Q: One loop phenylalanine stands out on this target, a bacterial universal stress protein. Here are the two chains.
Target: MYKDILLAVDLAHENTQSNAVASAVAFAQQFDARLHLITVVPDFGMSIVGGFFPPDYEKKVLEKAKNDLHSFSGKAIPEGLAVQHIVGHGAAYREILRYAEETKCDLIVMASHRPEVSDHLIGPNTMKVVGHANCSVLVVRS
Starting binder: DDEVKISKNSFEISFDVKGFRLRVEFDRITEDEMIDFILYFLYFIQEIEEYDDDDEEIEKIIKRFAKAFRKLIKEAKNNQ

In silico complex, binder last:
Amino acid sequence: MYKDILLAVDLAHENTQSNAVASAVAFAQQFDARLHLITVVPDFGMSIVGGFFPPDYEKKVLEKAKNDLHSFSGKAIPEGLAVQHIVGHGAAYREILRYAEETKCDLIVMASHRPEVSDHLIGPNTMKVVGHANCSVLVVRS
Amino acid sequence: DDEVKISKNSFEISFDVKGFRLRVEFDRITEDEMIDFILYFLYFIQEIEEYDDDDEEIEKIIKRFAKAFRKLIKEAKNNQ
Repeated sequence: MYKDILLAVDLAHENTQSNAVASAVAFAQQFDARLHLITVVPDFGMSIVGGFFPPDYEKKVLEKAKNDLHSFSGKAIPEGLAVQHIVGHGAAYREILRYAEETKCDLIVMASHRPEVSDHLIGPNTMKVVGHANCSVLVVRS
Repeated sequence: DDEVKISKNSFEISFDVKGFRLRVEFDRITEDEMIDFILYFLYFIQEIEEYDDDDEEIEKIIKRFAKAFRKLIKEAKNNQ
């Protein structure tokens, strides 16, 4: 029985996330689970980008991601569900695994791949999460 | 590819790298749009790294973006 469900959200590709989101919502409703929405901002290259932009751009990028996640959540997640919002900063699969452990999630829900360039059945990030997770992982195909 | 295209009513940044494509267009450049460009560029680079992990190429692409973005901001101020 699932009590804490981590849903990984790719904010750059919202239209391909609908099945994964619907699945996580259905499981959260069925099991009266808490839903943890995570999006991850990559951290590589920010030091190089920081050399060309204002010194506080990193904080503003993270705040933007947070606001985008809250906006997405408001549109996609029904009222009445317990929802936590998480913005990770680093490698996507590592942050997903780390926060799943920290929040004691017993299910991770994620889409099978990013849509734009992959013919793969399962994306590399998703494969790494599946291979290293200590809890169940639901990989949702579109 | 020309990373930056500027007309009277639009500012565009685009990258096409190893089949991955980023194109963002605005009619005005504000701080919010600048932060949007940076964030979506980071997502774009993350996607490339997941499929083709070459740190020197990633750094080169980041430097190209920084240069192109600075040019876009300069041109936006000149059109004020």
What meets that phenylalanine, and how far can the answers be trusted?

A: It is the target's Phe53, and the binder's Ile38, Phe65 and Phe69 all press against it. Nearby, the target's Phe44, Phe52, Tyr57 and Val61 extend the greasy surface, while Lys60 and Lys64 add positive charge. Two binder helices cover most of this. Every structure and every outcome here is computed from modelled complexes, not measured, so real binding remains unknown.

Q: Round one swaps glutamine 46 to arginine, in the binder's first helix. Gln46 rests on the target's Pro42 and Phe44. What happens?

A: The swap is predicted to be neutral, so the starting design stays the best design so far. Arg46 forms a salt bridge with the target's Asp10 and its side chain hydrogen-bonds to the backbone of Val40, but it also sits near Arg114, another positive charge. Attraction and repulsion may roughly cancel.

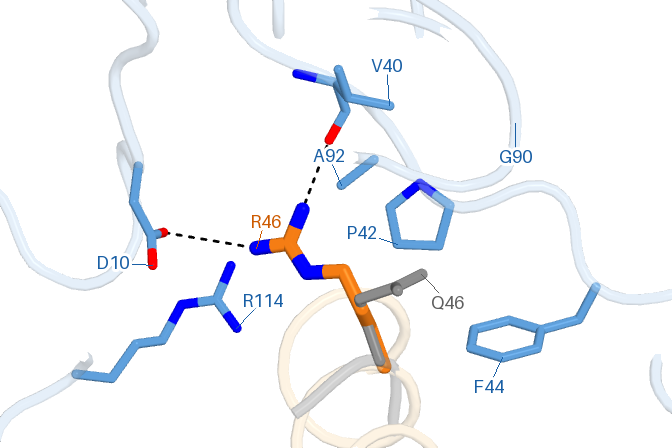
Glutamine 46 to arginine on the binder, with the old side chain in gray, the new one in orange and target residues including Asp10, Pro42, Phe44 and Arg114 in blue. Only one of the repeated predictions is pictured each time, with dashes for its possible hydrogen bonds; the discussion ignores those that don't recur across predictions.

Q: Round two makes two swaps in the first helix: glutamate 31 to aspartate and leucine 39 to tryptophan. Glu31 has a salt bridge with the target's Lys60; Leu39 nestles among Val41, Val61, Lys64 and Ala65. How does the pair do?

A: It ranks lower, and neither swap is kept. Asp31 only grazes Lys60, and Trp39 touches Leu11 and Lys64 but leaves Val41, Val61 and Ala65. Aspartate may be too short for the salt bridge and tryptophan too bulky for leucine's place, though this round cannot divide the blame.

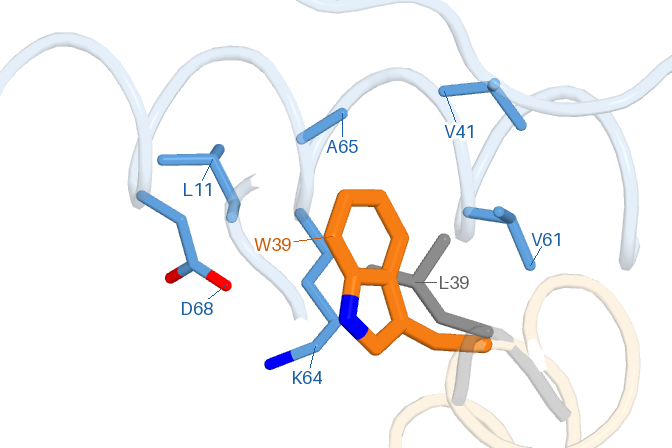
Leucine 39 to tryptophan on the binder, near the target's Leu11, Val41, Val61, Lys64 and Ala65.

Q: Round three swaps arginine 70 to methionine, in the second helix. Arg70 lies against the target's Phe52. Does losing the charge matter?

A: Not noticeably: predicted affinity is about the same, and the swap is not carried forward. Met70 reaches both Phe52 and Phe53. A greasy side chain suits those rings, but the extra contact brings no clear gain.

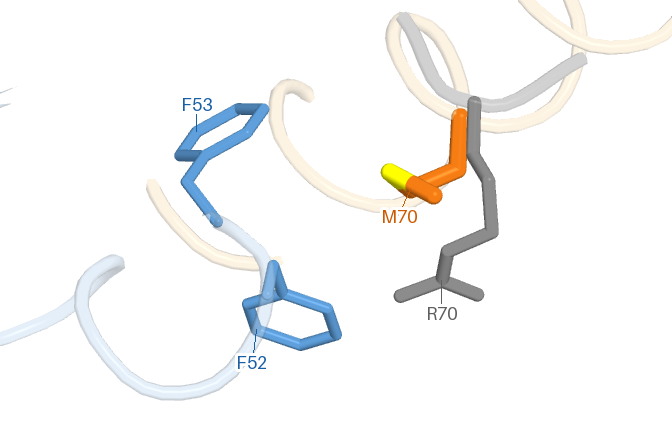
Arginine 70 to methionine on the binder, beside the target's Phe52 and Phe53.

Q: Round four tests leucine 39 to tryptophan alone, again replacing contacts with the target's Val41, Val61, Lys64 and Ala65. What now?

A: The modelled interaction gets weaker, so Leu39 stays. Trp39 gains Leu11 and Ala12 but loses Val41 and Ala65. This swap is therefore enough to lower the ranking without any change at Glu31, probably because the larger ring system fits this spot poorly.

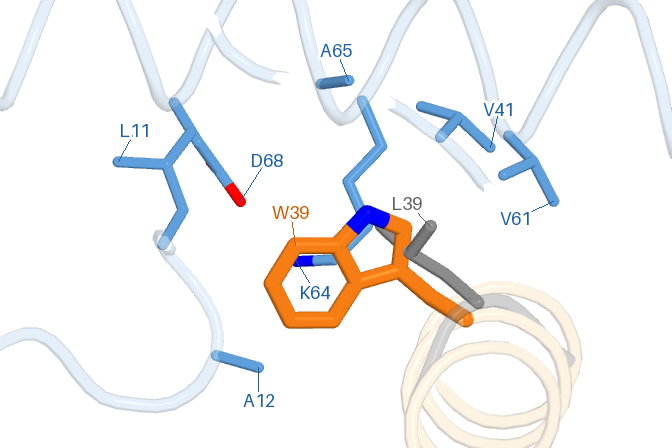
Leucine 39 to tryptophan on the binder, shown with the target's Leu11, Ala12, Val41, Val61, Lys64 and Ala65.

Q: Round five pairs tyrosine 40 to arginine with glutamate 47 to aspartate, both in the first helix. Tyr40 rests on the target's Ala12; Glu47 hovers near His13, Arg114 and Glu116. Where does that land?

A: It ranks higher, and both swaps carry forward. Arg40 has no lasting contact with the target, while Asp47 hydrogen-bonds to His13. The binder's Glu50 also gains a hydrogen bond to Asn125. These polar contacts may help, but the two swaps' shares cannot be separated here.

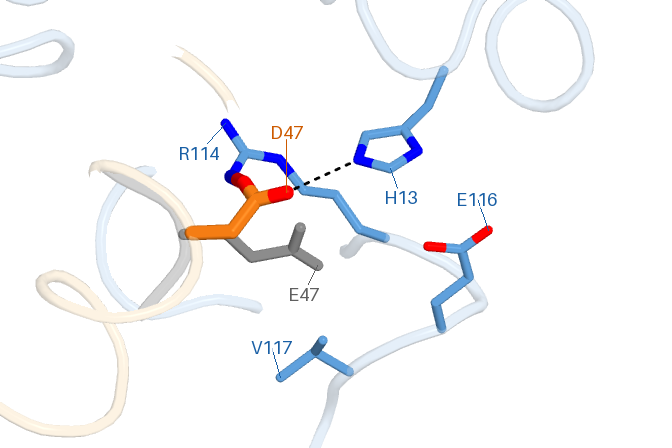
Glutamate 47 to aspartate on the binder, facing the target's His13, Arg114, Glu116 and Val117.

Q: Round six adds leucine 42 to methionine in the first helix and phenylalanine 65 to asparagine in the second. Leu42 sits on the target's Pro42 and Met46, Phe65 on Phe53. Result?

A: Predicted affinity is lower, and neither swap is kept. Met42 touches Pro42 and Phe44, Asn65 merely brushes Glu116, and the binder settles differently on the target. Polar asparagine is a poor substitute for a ring against phenylalanine, which may contribute, but the swaps are not tested apart.

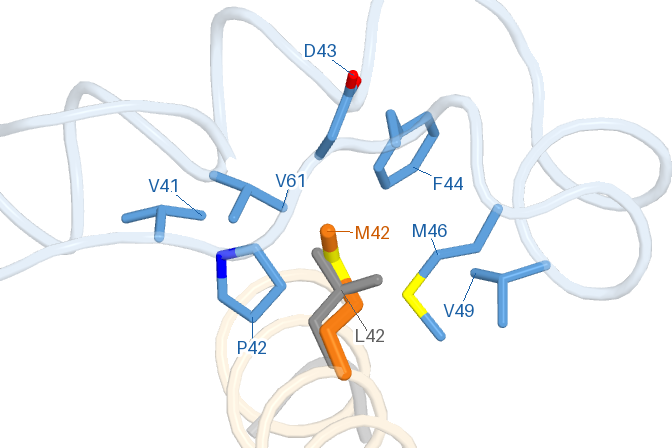
Leucine 42 to methionine on the binder, among the target's Pro42, Phe44, Met46, Val49 and Val61.

Q: Round seven swaps glutamate 49 to tyrosine, in the first helix, where Glu49 lies against the target's Phe44. Does a ring do better?

A: It is predicted to make little difference, and Glu49 stays. Tyr49 has only a glancing contact with Phe44. Elsewhere, Ile35 gains the target's Tyr57, while Asp47 comes near the like-charged Asp10; these changes may offset each other.

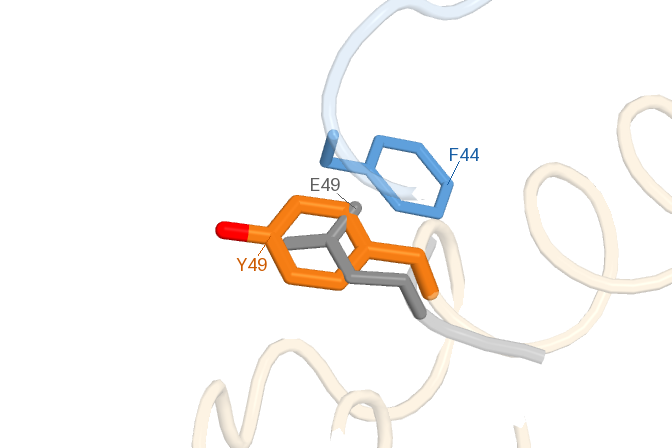
Glutamate 49 to tyrosine on the binder, next to the target's Phe44.

Q: Round eight swaps aspartate 36 to isoleucine, in the first helix. Asp36 has a salt bridge with the target's Lys64 but also lies near Asp68, a like charge. Which counts for more?

A: The swap is predicted to be beneficial and becomes part of the best design so far. Ile36 still rests on Lys64, without the salt bridge, and Ile35 now reaches Tyr57. Removing the repulsion from Asp68 may outweigh the lost attraction.

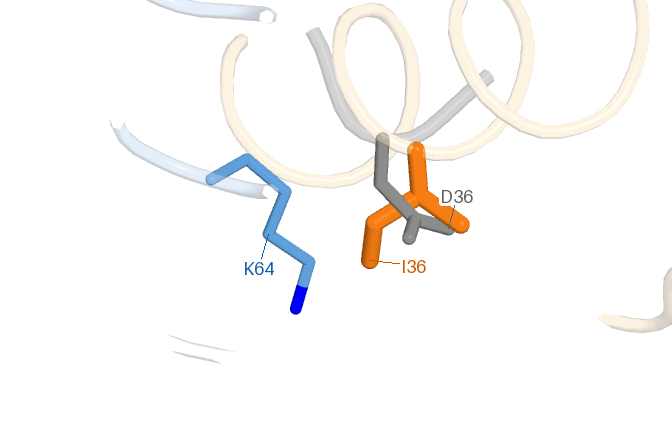
Aspartate 36 to isoleucine on the binder, against the target's Lys64.

Q: Round nine swaps arginine 40 back to tyrosine, leaving Asp47 in place. Arg40 has no lasting target contact. What does the reversal do?

A: It ranks far lower, so Arg40 stays. Tyr40 regains the target's Ala12, while the binder's Phe69 loses Phe53. In this design, then, arginine itself is strongly favored at position 40, though its missing target contacts do not explain why.

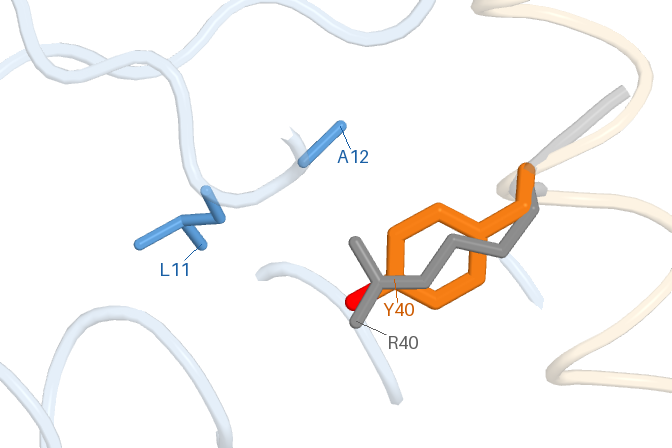
Arginine 40 to tyrosine on the binder, near the target's Leu11 and Ala12.

Q: Round ten swaps valine 4 to isoleucine, in the first strand, where Val4 has no lasting contact with the target. Is such a small change felt?

A: Yes, it is predicted to be deleterious, and Val4 stays. Ile4 has no lasting contact either, so the interface offers no explanation.

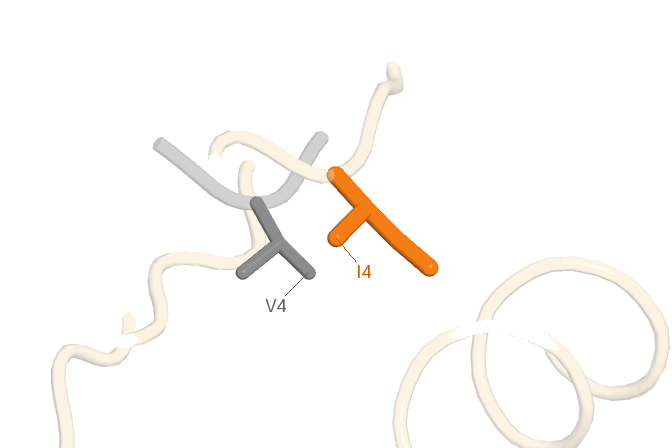
Valine 4 to isoleucine on the binder, with no target residue close enough to be drawn.

Q: Round eleven swaps tyrosine 43 to leucine, in the first helix. Tyr43 rests on the target's Ala12 and Pro42. Will a plain greasy side chain serve?

A: The modelled interaction gets much weaker, and Tyr43 is retained. Leu43 still meets Ala12 and Pro42, but the binder moves to another placement, where Leu39 loses Lys64, Leu42 loses Met46 and Ile62 loses Ile48. Leucine lacks tyrosine's ring and hydroxyl, and one or both may matter here.

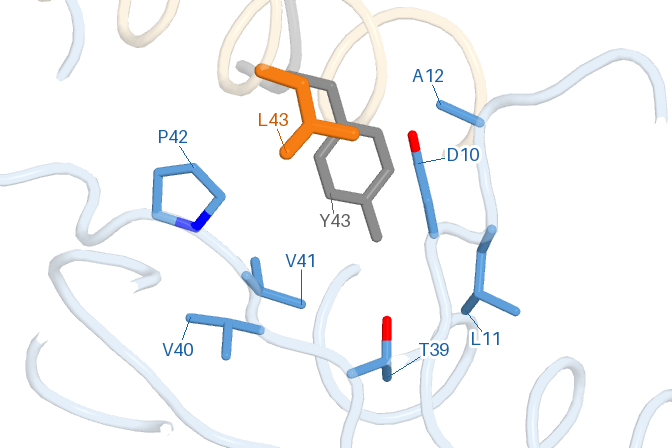
Tyrosine 43 to leucine on the binder, with target residues including Leu11, Ala12, Val40 and Pro42.

Q: Round twelve repeats glutamine 46 to arginine on the updated design, where Gln46 touches the target's Pro42. Does the new setting change the verdict?

A: No, the swap again comes out about level, and Gln46 stays. Arg46 regains the salt bridge with Asp10, yet lies against like-charged Arg114, and Glu50 loses its hydrogen bond to Asn125. Gains and costs again seem balanced.

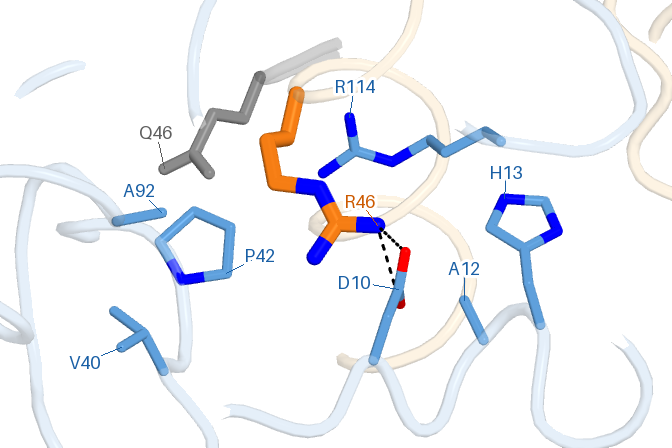
Glutamine 46 to arginine on the updated binder, with target residues including Asp10, Pro42 and Arg114.

Q: Round thirteen swaps isoleucine 38 to glutamine, in the first helix. Ile38 sits among the target's Phe53, Tyr57 and Val61. How does a polar side chain fare?

A: Predicted affinity is much lower, and Ile38 stays. Gln38 touches the same three residues, so contact alone is not enough. A polar amide probably suits this greasy patch badly.

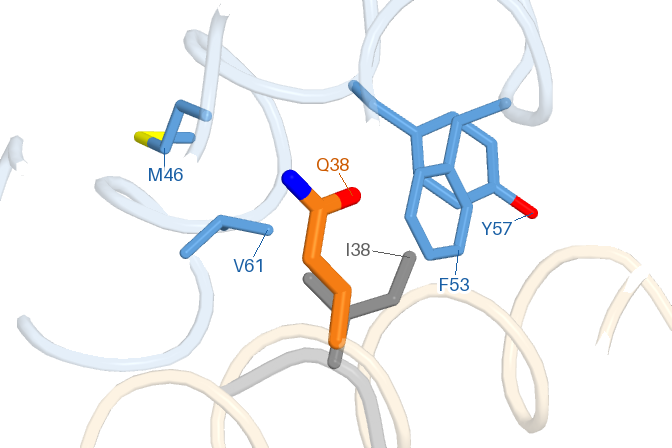
Isoleucine 38 to glutamine on the binder, among the target's Met46, Phe53, Tyr57 and Val61.

Q: Round fourteen combines glutamate 49 to glutamine in the first helix with isoleucine 62 to leucine in the second. Glu49 lies on the target's Phe44, Ile62 on Ile48 and Val49. And together?

A: They rank far lower, and both are dropped. Gln49 just brushes Met46, Leu62 has no lasting contact, and the binder sits differently. The lost greasy contacts of Ile62 may matter, but nothing isolates either swap.

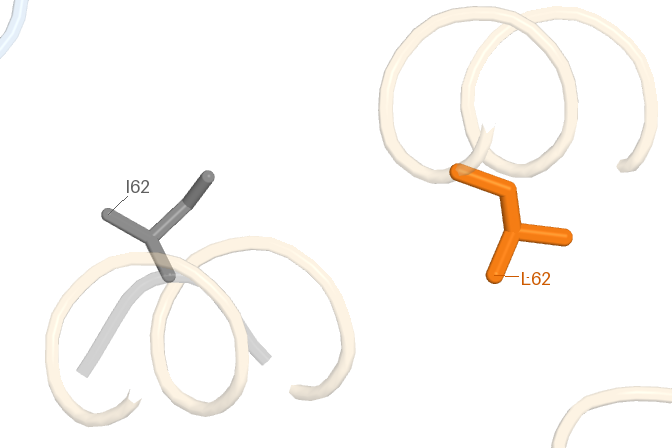
Isoleucine 62 to leucine, with the old binder laid onto the new pose and no target residue close enough to be drawn.

Q: Round fifteen swaps glutamate 50 to arginine, in the first helix. Glu50 touches the target's Pro124 and hydrogen-bonds to Asn125. What follows from reversing its charge?

A: The swap is predicted to be strongly deleterious, and Glu50 stays. Arg50 makes only slight contact with Pro124 and Asn125, and the binder's placement changes. The longer, oppositely charged side chain probably cannot replace glutamate's hydrogen bond.

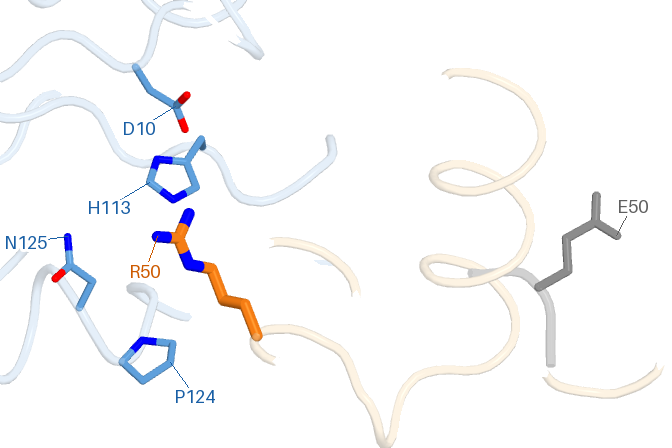
Glutamate 50 to arginine, with the old binder laid onto the new pose, near the target's Asp10, His113, Pro124 and Asn125.

Q: Round sixteen swaps phenylalanine 41 to serine, in the first helix, where Phe41 only skims the target's Val49. Can it be spared?

A: Apparently not: the design ranks far lower, and Phe41 stays. Ser41 does rest on Val49, but the binder shifts, and Leu39, Leu42 and Ile62 lose Lys64, Met46 and Ile48 respectively. A polar hydroxyl may be unwelcome at this position.

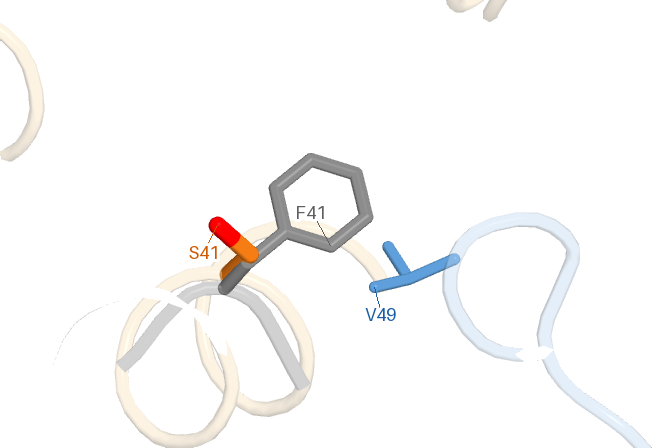
Phenylalanine 41 to serine on the binder, beside the target's Val49.

Q: Round seventeen swaps phenylalanine 41 to tyrosine, which keeps the ring. The old residue again only skims the target's Val49. Is the ring enough?

A: No, the modelled interaction again gets much weaker, and Phe41 stays. Tyr41 rests on Val49, but the binder shifts and Ile35 loses Tyr57. Like serine, tyrosine brings a hydroxyl, consistent with a need for a wholly greasy side chain.

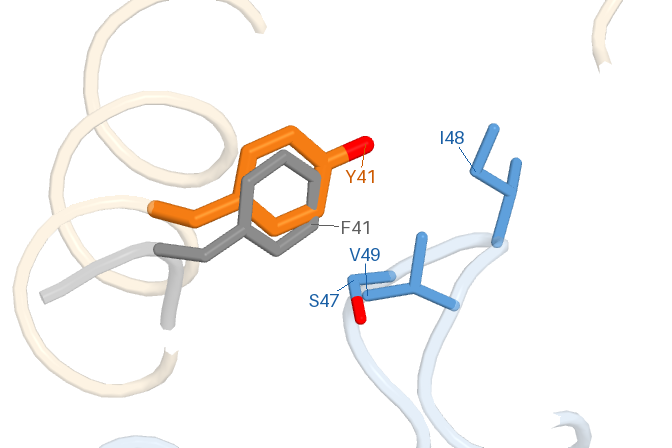
Phenylalanine 41 to tyrosine on the binder, near the target's Ser47, Ile48 and Val49.

Q: Round eighteen swaps glutamate 3 to threonine, in a loop with no lasting target contact. Does it register?

A: It ranks higher, and Thr3 is carried forward. Thr3 does not hold onto the target either, and Leu42 even loses Pro42, so the contacts leave the gain unexplained.

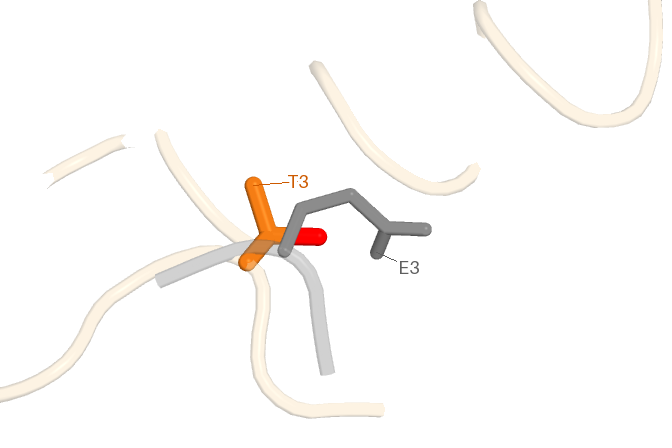
Glutamate 3 to threonine on the binder, with no target residue close enough to be drawn.

Q: Which design finishes on top?

A: The one from round eighteen, carrying Thr3, Ile36, Arg40 and Asp47. It is predicted to be far better than the start, with a confidently modelled interface in which Asp47 both hydrogen-bonds to the target's His13 and forms a salt bridge with Arg114.
Final binder: DDTVKISKNSFEISFDVKGFRLRVEFDRITEDEMIIFILRFLYFIQDIEEYDDDDEEIEKIIKRFAKAFRKLIKEAKNNQ

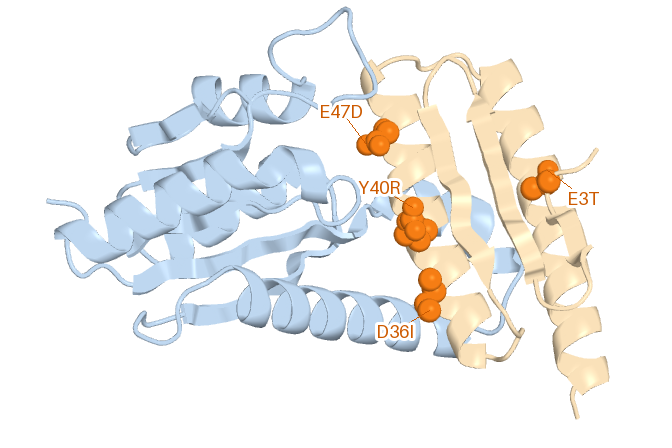
The whole final complex, with the target in pale blue, the binder in pale orange and the side chains that differ from the start as orange spheres.

Q: So what does this target want from a binder?

A: The predictions favor a greasy first helix: isoleucine at 38 against Phe53, Tyr57 and Val61, leucine rather than tryptophan at 39, and phenylalanine at 41, without a hydroxyl. Tyrosine at 43 is favored over leucine beside Ala12 and Pro42. At 36, near both Lys64 and Asp68, isoleucine is favored over aspartate.

Polar groups belong at the rim. Glutamate at 50 suits Asn125, and arginine there is best avoided. Aspartate at 47 suits His13 and Arg114, though its own share of the gain is untested. Arginine is favored over tyrosine at 40, for reasons the contacts do not show. Position 46 accepts glutamine or arginine, and 70 accepted arginine or methionine in the starting design.

Some doubts remain. Changes at 42 and 65 fail together, as do those at 49 and 62, although tyrosine alone at 49 is neutral. Glutamate 31 pairs with Lys60, but its value is never isolated. Positions 3 and 4 affect the ranking without touching the target, so residues away from the interface deserve care too.